Q: What chemical problem does this site on Prp, the bacterial ribosomal processing cysteine protease, pose for a binder?

A: Greasy side chains on its helices and strands lie among polar and acidic ones. A binder has to cover the nonpolar surface while leaving the polar groups with partners or with water. All structures here are generated by a model, and the effects on binding are predicted from them rather than measured.

Q: The target sequence is: MINVTIYKDSSDQFVGFEFDGHAEADEYGRDIVCAAASVLSINTINSIEEFTDDAFECNSDEESGYLMFRLTEELSNESKILMKSLVRGVKDIQKDNEKYIKIVFKEV

The starting design, a two-helix minibinder of 73 residues, is: SRRARLQGLRRFAQAEKEKAEERAARAQRAVEENAGDDGARRYFERIKSVLEGVAAALQREIDVIDEMLRELQ

In silico complex, binder last:
Amino acid sequence: MINVTIYKDSSDQFVGFEFDGHAEADEYGRDIVCAAASVLSINTINSIEEFTDDAFECNSDEESGYLMFRLTEELSNESKILMKSLVRGVKDIQKDNEKYIKIVFKEV
Amino acid sequence: SRRARLQGLRRFAQAEKEKAEERAARAQRAVEENAGDDGARRYFERIKSVLEGVAAALQREIDVIDEMLRELQ
């Protein structure tokens, strides 16, 4: 099971995520779901870094497969769109793969 | 720092790429083990192809990170 936590603020704006891809014994279905989520997450972080000046924190542990990202100040319009795109992508992955990925939303 | 954050993300991306490569290699061994079963062989060939595509995508993201690291000099 891959765990994705989506952080939102009091305005329902998505402001961050936490990805825990460290999992039990691999199945080919979970391998693909984990890989897709990783690409989507890294692409989103790279896009925010490259295309915006927004402040954020990002922490990772490659051994455990842990990745955390959180915008720490007011989001640019570009980051708001990128975060909405990320959440849509993760929900799309989950739609056909519910046994491999769990999404939880938390207010911060 | 921005450099340390990018280096951490790069290490994470590299590890994810290596996992995809390892899993693609496992799928290739399954292709070979099922050479006489066309259905099983095609299934594992598809799995391998997807994982190779992911590894390539992660390499492209690593290249983006490396460009950003160069710009910090």

Each step compares a swap in the binder with the best design so far, the reference. What does F12Y do?

A: F12, on helix 1, lies against the target's F19, I42, S60, E62, G65, Y66 and L67. With tyrosine the modelled interface deteriorates. The variant has no reliable pose, so it is only a guess that the added hydroxyl fits awkwardly in this design.

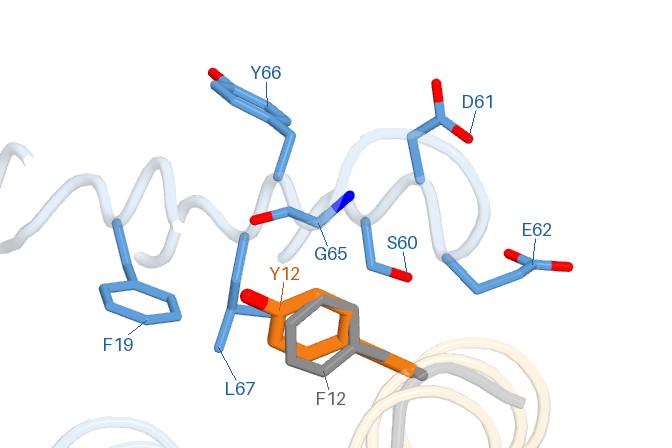
F12Y laid onto the earlier pose, with the old side chain gray, the new one orange and target residues, including F19, S60 and L67, blue. Each close-up shows one of several predicted models, with close polar atoms joined by dashes; the description keeps to bonds found in a majority of the models.

Q: And R26Y, further along helix 1?

A: R26 rests on the target's Y28 and forms a salt bridge with its D31. The swap is predicted to be deleterious. Tyrosine cannot supply the positive charge, but the variant's placement is too uncertain to establish that as the cause.

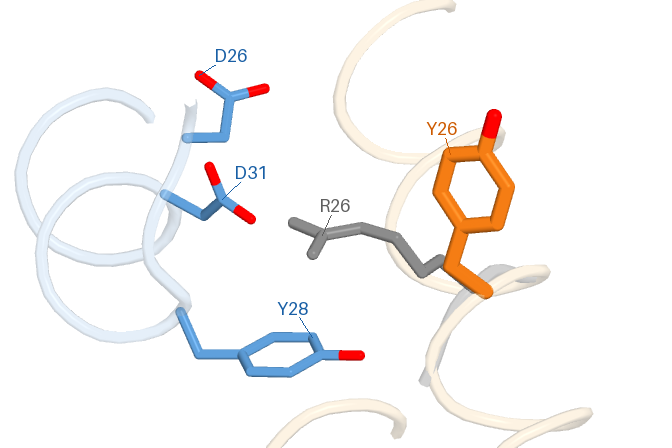
R26Y superimposed on the earlier pose, near target D26, Y28 and D31.

Q: What about V54K, on helix 2?

A: V54 touches the target's A35. The modelled interface improves greatly, and this variant becomes the reference. K54 reaches both A35 and A36 on the target. Binder A27, L51 and L58 gain contacts with target Y28, I32 and S38 respectively, while some others lapse, including the salt bridge from binder R26. Lysine's long hydrocarbon stem may cover the small alanines better, and its charge may suit the acidic surroundings, though it forms no salt bridge.

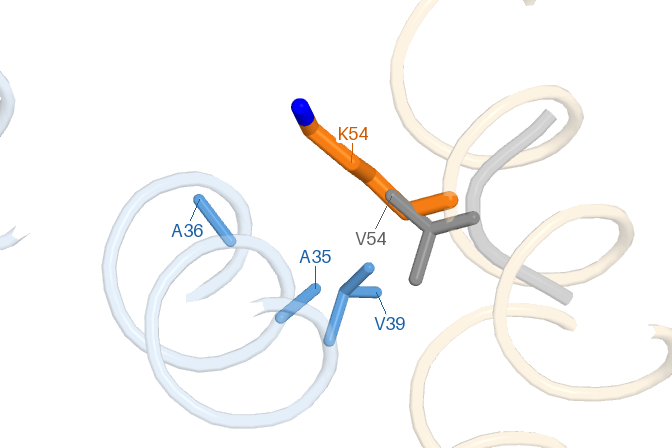
V54K beside target A35, A36 and V39.

Q: How does E61N fare?

A: E61, on helix 2, leans on the target's I42 and N43 and hydrogen-bonds to its N43 and N46. Asparagine is predicted to be strongly deleterious. It keeps the packing and a backbone hydrogen bond to N46, but trades the side-chain bonds for one to the backbone of target V39. It is probably too short to reach the same partners.

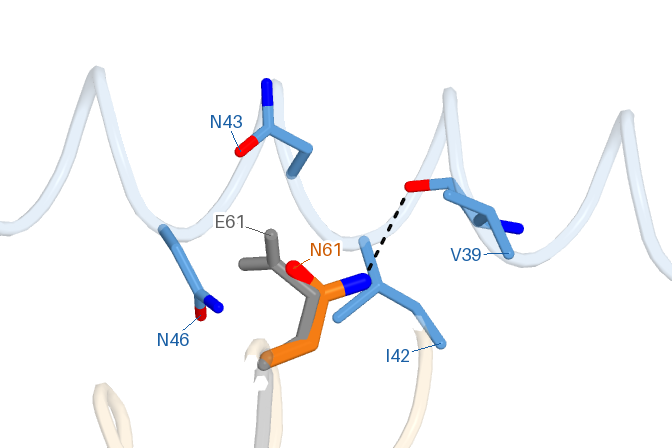
E61N among target V39, I42, N43 and N46.

Q: What does F12Y do with K54 in place?

A: F12 now contacts target I42, S60, G65, Y66 and L67. This time the swap is predicted to be neutral, and phenylalanine stays. Tyrosine holds those contacts except Y66. The ring may sit a little differently in this reference, leaving room for a hydroxyl, so a swap's effect can depend on the rest of the design.

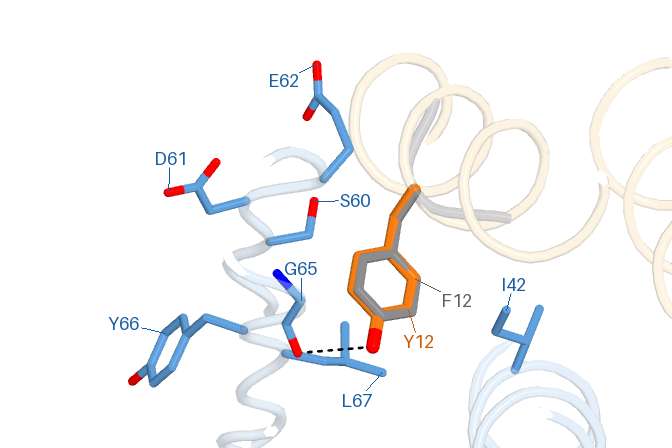
F12Y with target I42, S60, G65, Y66 and L67.

Q: What happens with R5Q, early in helix 1?

A: R5 makes a salt bridge with target E49 and lies against target F56. The modelled interface deteriorates. Glutamine instead hydrogen-bonds to the backbone of target C58, and binder L6 and L9 gain contacts, but these apparently do not repay the lost charge pair and aromatic contact.

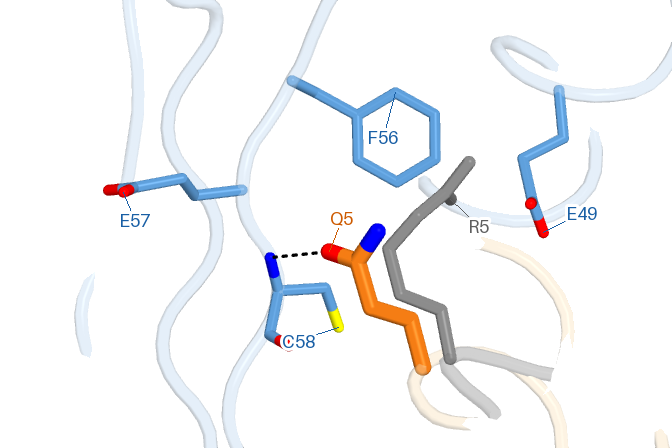
R5Q near target E49, F56 and C58.

Q: And R2K, a turn away?

A: R2 also touches target E49 and pairs with its charge. The prediction is neutral, so arginine stays. Lysine makes the same contacts, suggesting that either positive side chain serves.

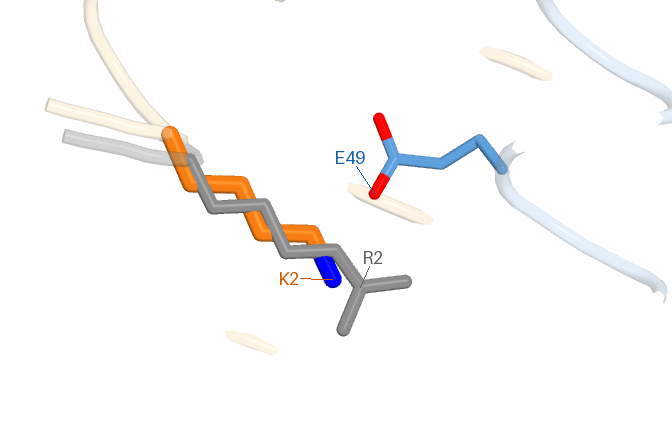
R2K beside target E49.

Q: What comes of V64H, late in helix 2?

A: V64 sits against target N46. The modelled interface is essentially unchanged. Histidine only grazes N46, while binder L6 picks up target E49. This position seems to contribute little, and valine is kept.

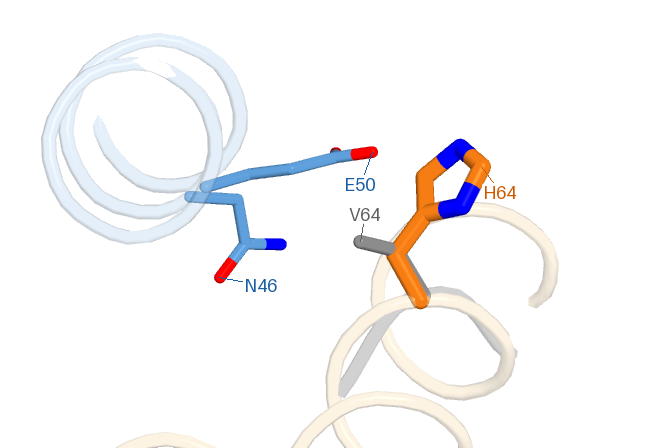
V64H with target N46 and E50.

Q: What about A30D, on helix 1?

A: A30 has no lasting contact with the target. The swap is predicted to be beneficial and joins K54 in the reference. Aspartate hydrogen-bonds to target Y28, probably extending the interface with an acceptor that alanine's methyl group cannot offer.

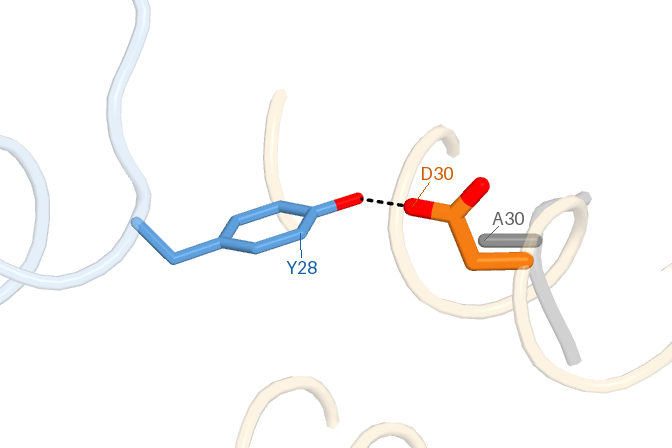
A30D next to target Y28.

Q: And R60S, on helix 2?

A: R60 likewise has no regular partner on the target. Serine is predicted to be neutral and is not adopted. It finds no partner either, which presumably explains the indifference.

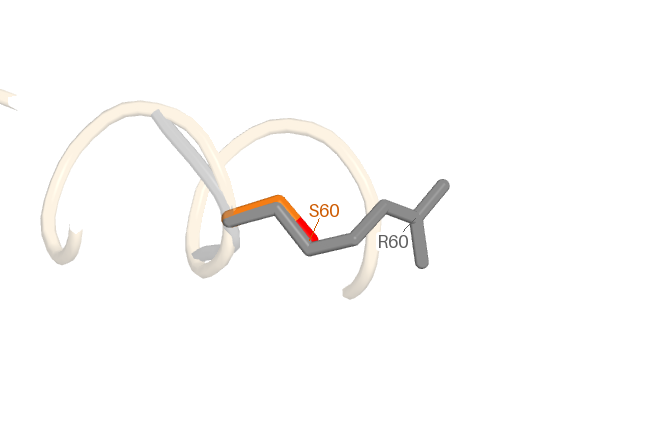
R60S, with no target residue near enough to draw.

Q: How does K19R turn out?

A: In this reference K19, on helix 1, touches and hydrogen-bonds to target H22. The modelled interface holds level, and lysine remains. Arginine just brushes target E62 and E63, so the bond to H22 appears dispensable.

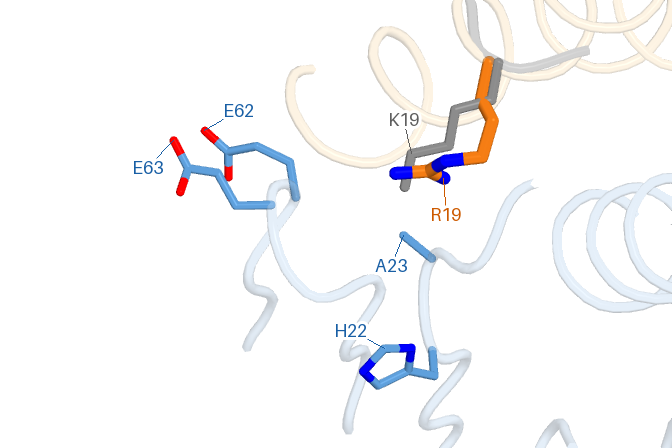
R19 replacing K19 near target H22, E62 and E63.

Q: What does R2K do now that the binder carries D30?

A: R2 still has its salt bridge to target E49. Again the swap is predicted to be neutral and is left out. Lysine keeps the bridge and lies against E49, consistent with charge mattering more than shape here.

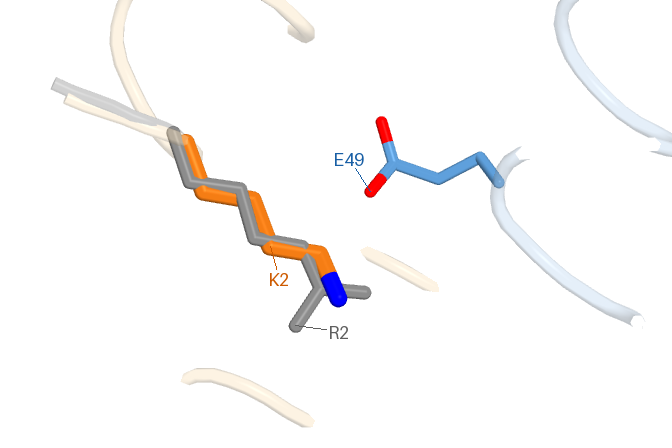
R2K and the target's E49.

Q: What about A27I?

A: A27, on helix 1, nestles against target Y28 and hydrogen-bonds to it through its own backbone. The modelled interface deteriorates sharply. Isoleucine still touches Y28, but that bond disappears, and distant contacts rearrange, with binder E16 losing its hydrogen bond to target S38. The branched side chain probably forces the helix out of its close fit.

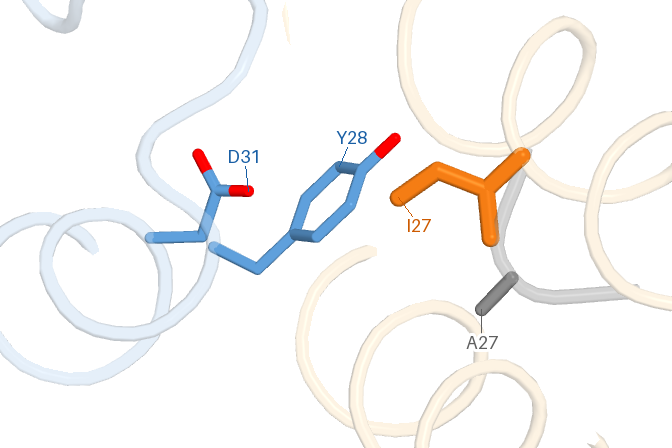
A27I beside target Y28 and D31.

Q: And A13L, in the same helix?

A: A13 only skims target I42. Leucine is predicted to be highly deleterious. It does pack against I42, and binder F12 and K19 gain contacts. However, binder L9 loses target I42 and I45, and binder G8 loses its backbone hydrogen bond to target S60. The extra bulk seems to win its contact by displacing its neighbours.

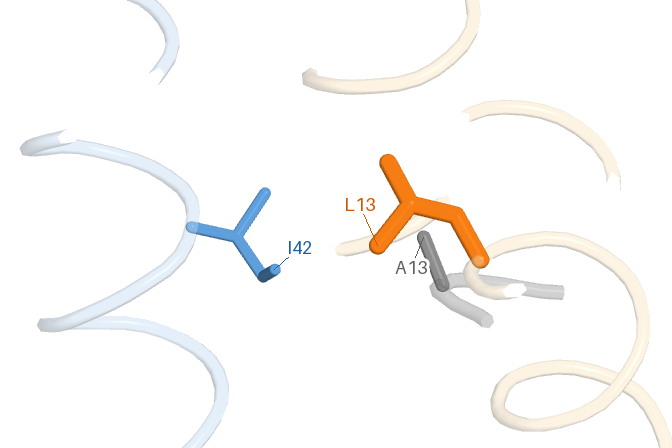
A13L next to target I42.

Q: What does A15K bring?

A: A15, also on helix 1, touches target E62. The modelled interface stays about the same, so alanine is retained. Lysine keeps that contact and adds a salt bridge to target E63. Competition from water and the cost of ordering a flexible side chain may cancel the gain.

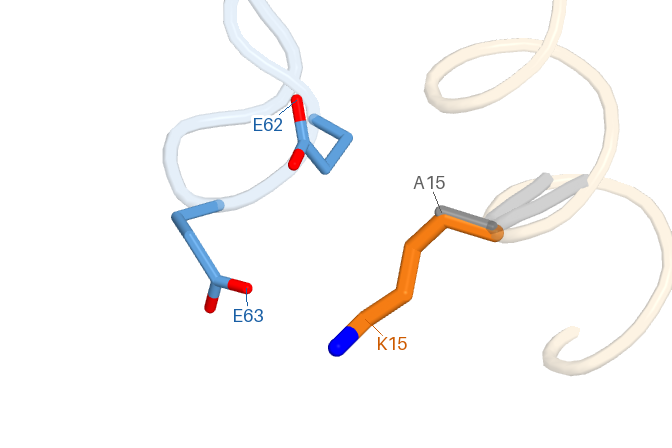
A15K with target E62 and E63.

Q: How about V50E, on helix 2?

A: V50 rests on target I32. With glutamate the modelled interface improves, and the swap is carried forward with K54 and D30. The binder's new E50 still rests on I32, and its R2 regains packing against target E49. The glutamate shows no new polar bond, so the contacts do not clearly explain the gain.

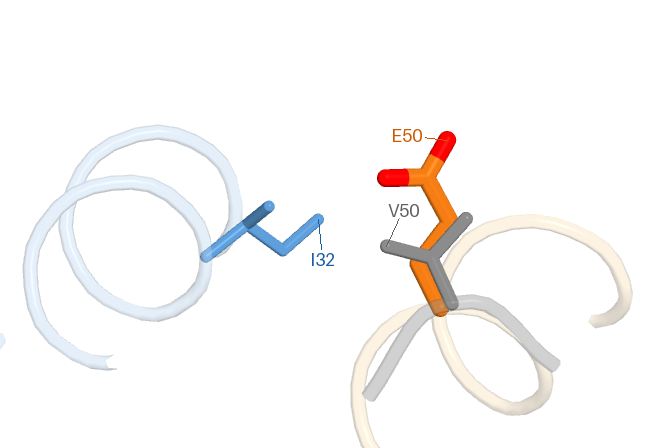
V50E beside target I32.

Q: What does E61A do to this reference?

A: Binder E61 still packs against target I42 and N43, with hydrogen bonds to N43 and N46. Alanine is predicted to be severely deleterious, and no dependable pose emerges. Together with E61N, this suggests that the position needs both reach and a hydrogen-bonding tip.

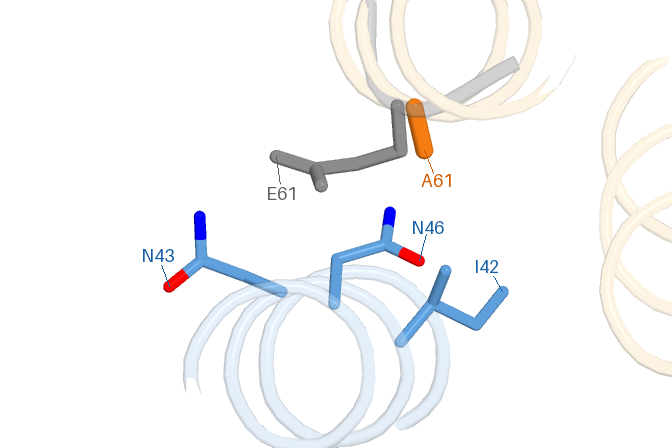
E61A overlaid on the earlier pose, with target I42, N43 and N46.

Q: And K19N?

A: In the present reference, binder K19 has no stable target contact. This step is predicted to be neutral, leaving the reference as it is. Asparagine barely reaches target D31, and binder M68 slips off the target's E50. As with arginine, little seems to depend on position 19.

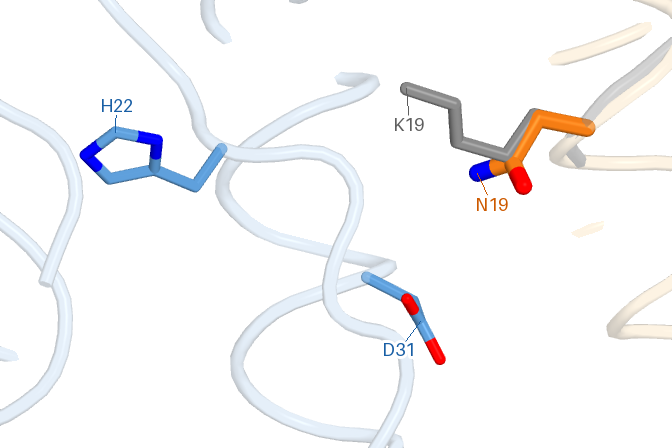
K19N near target H22 and D31.

Q: What happens with E16L?

A: E16, midway along helix 1, touches target S38 and hydrogen-bonds to it. The modelled interface neither improves nor deteriorates appreciably, and glutamate stays. Leucine lightly contacts target C34, S38 and I42, and a few contacts shift elsewhere. The lost hydrogen bond may be worth little more than the cost of stripping water from glutamate.

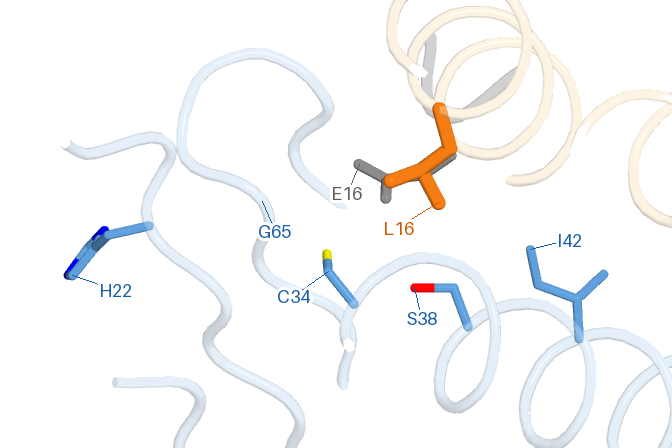
E16L among target C34, S38 and I42.

Q: Which design ranks best overall?

A: V54K+A30D+V50E, whose modelled interface is much improved over the start and is predicted with confidence. Its sequence is: SRRARLQGLRRFAQAEKEKAEERAARAQRDVEENAGDDGARRYFERIKSELEGKAAALQREIDVIDEMLRELQ

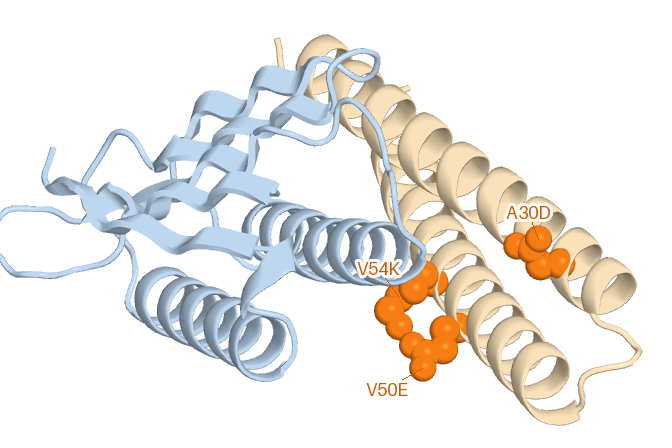
The whole final complex, with the target pale blue, the binder pale orange and the side chains of V54K+A30D+V50E as orange spheres.

Q: So what does this target want from a binder?

A: On helix 2, the predictions favor lysine over valine at 54, lying across target A35 and A36, and a long hydrogen-bonding glutamate at 61, facing target N43 and N46. They also prefer glutamate at 50, for unclear reasons.

On helix 1, they favor arginine at 5 and either arginine or lysine at 2, both opposite target E49. Binder L9 and F12 cover the nonpolar patch around target I42 and L67, with phenylalanine a safer choice than tyrosine. Around target Y28, the preference is for a small residue at 27 and an acceptor such as aspartate at 30, and, in the starting design at least, arginine over tyrosine at 26.

The predictions argue against adding bulk at binder positions 13 and 27, shortening its E61 or removing the charge of its R5. Binder positions 15, 16, 19, 60 and 64 tolerate the swaps tried. A new contact does not by itself make a better modelled interface, especially when it dislodges contacts already in place.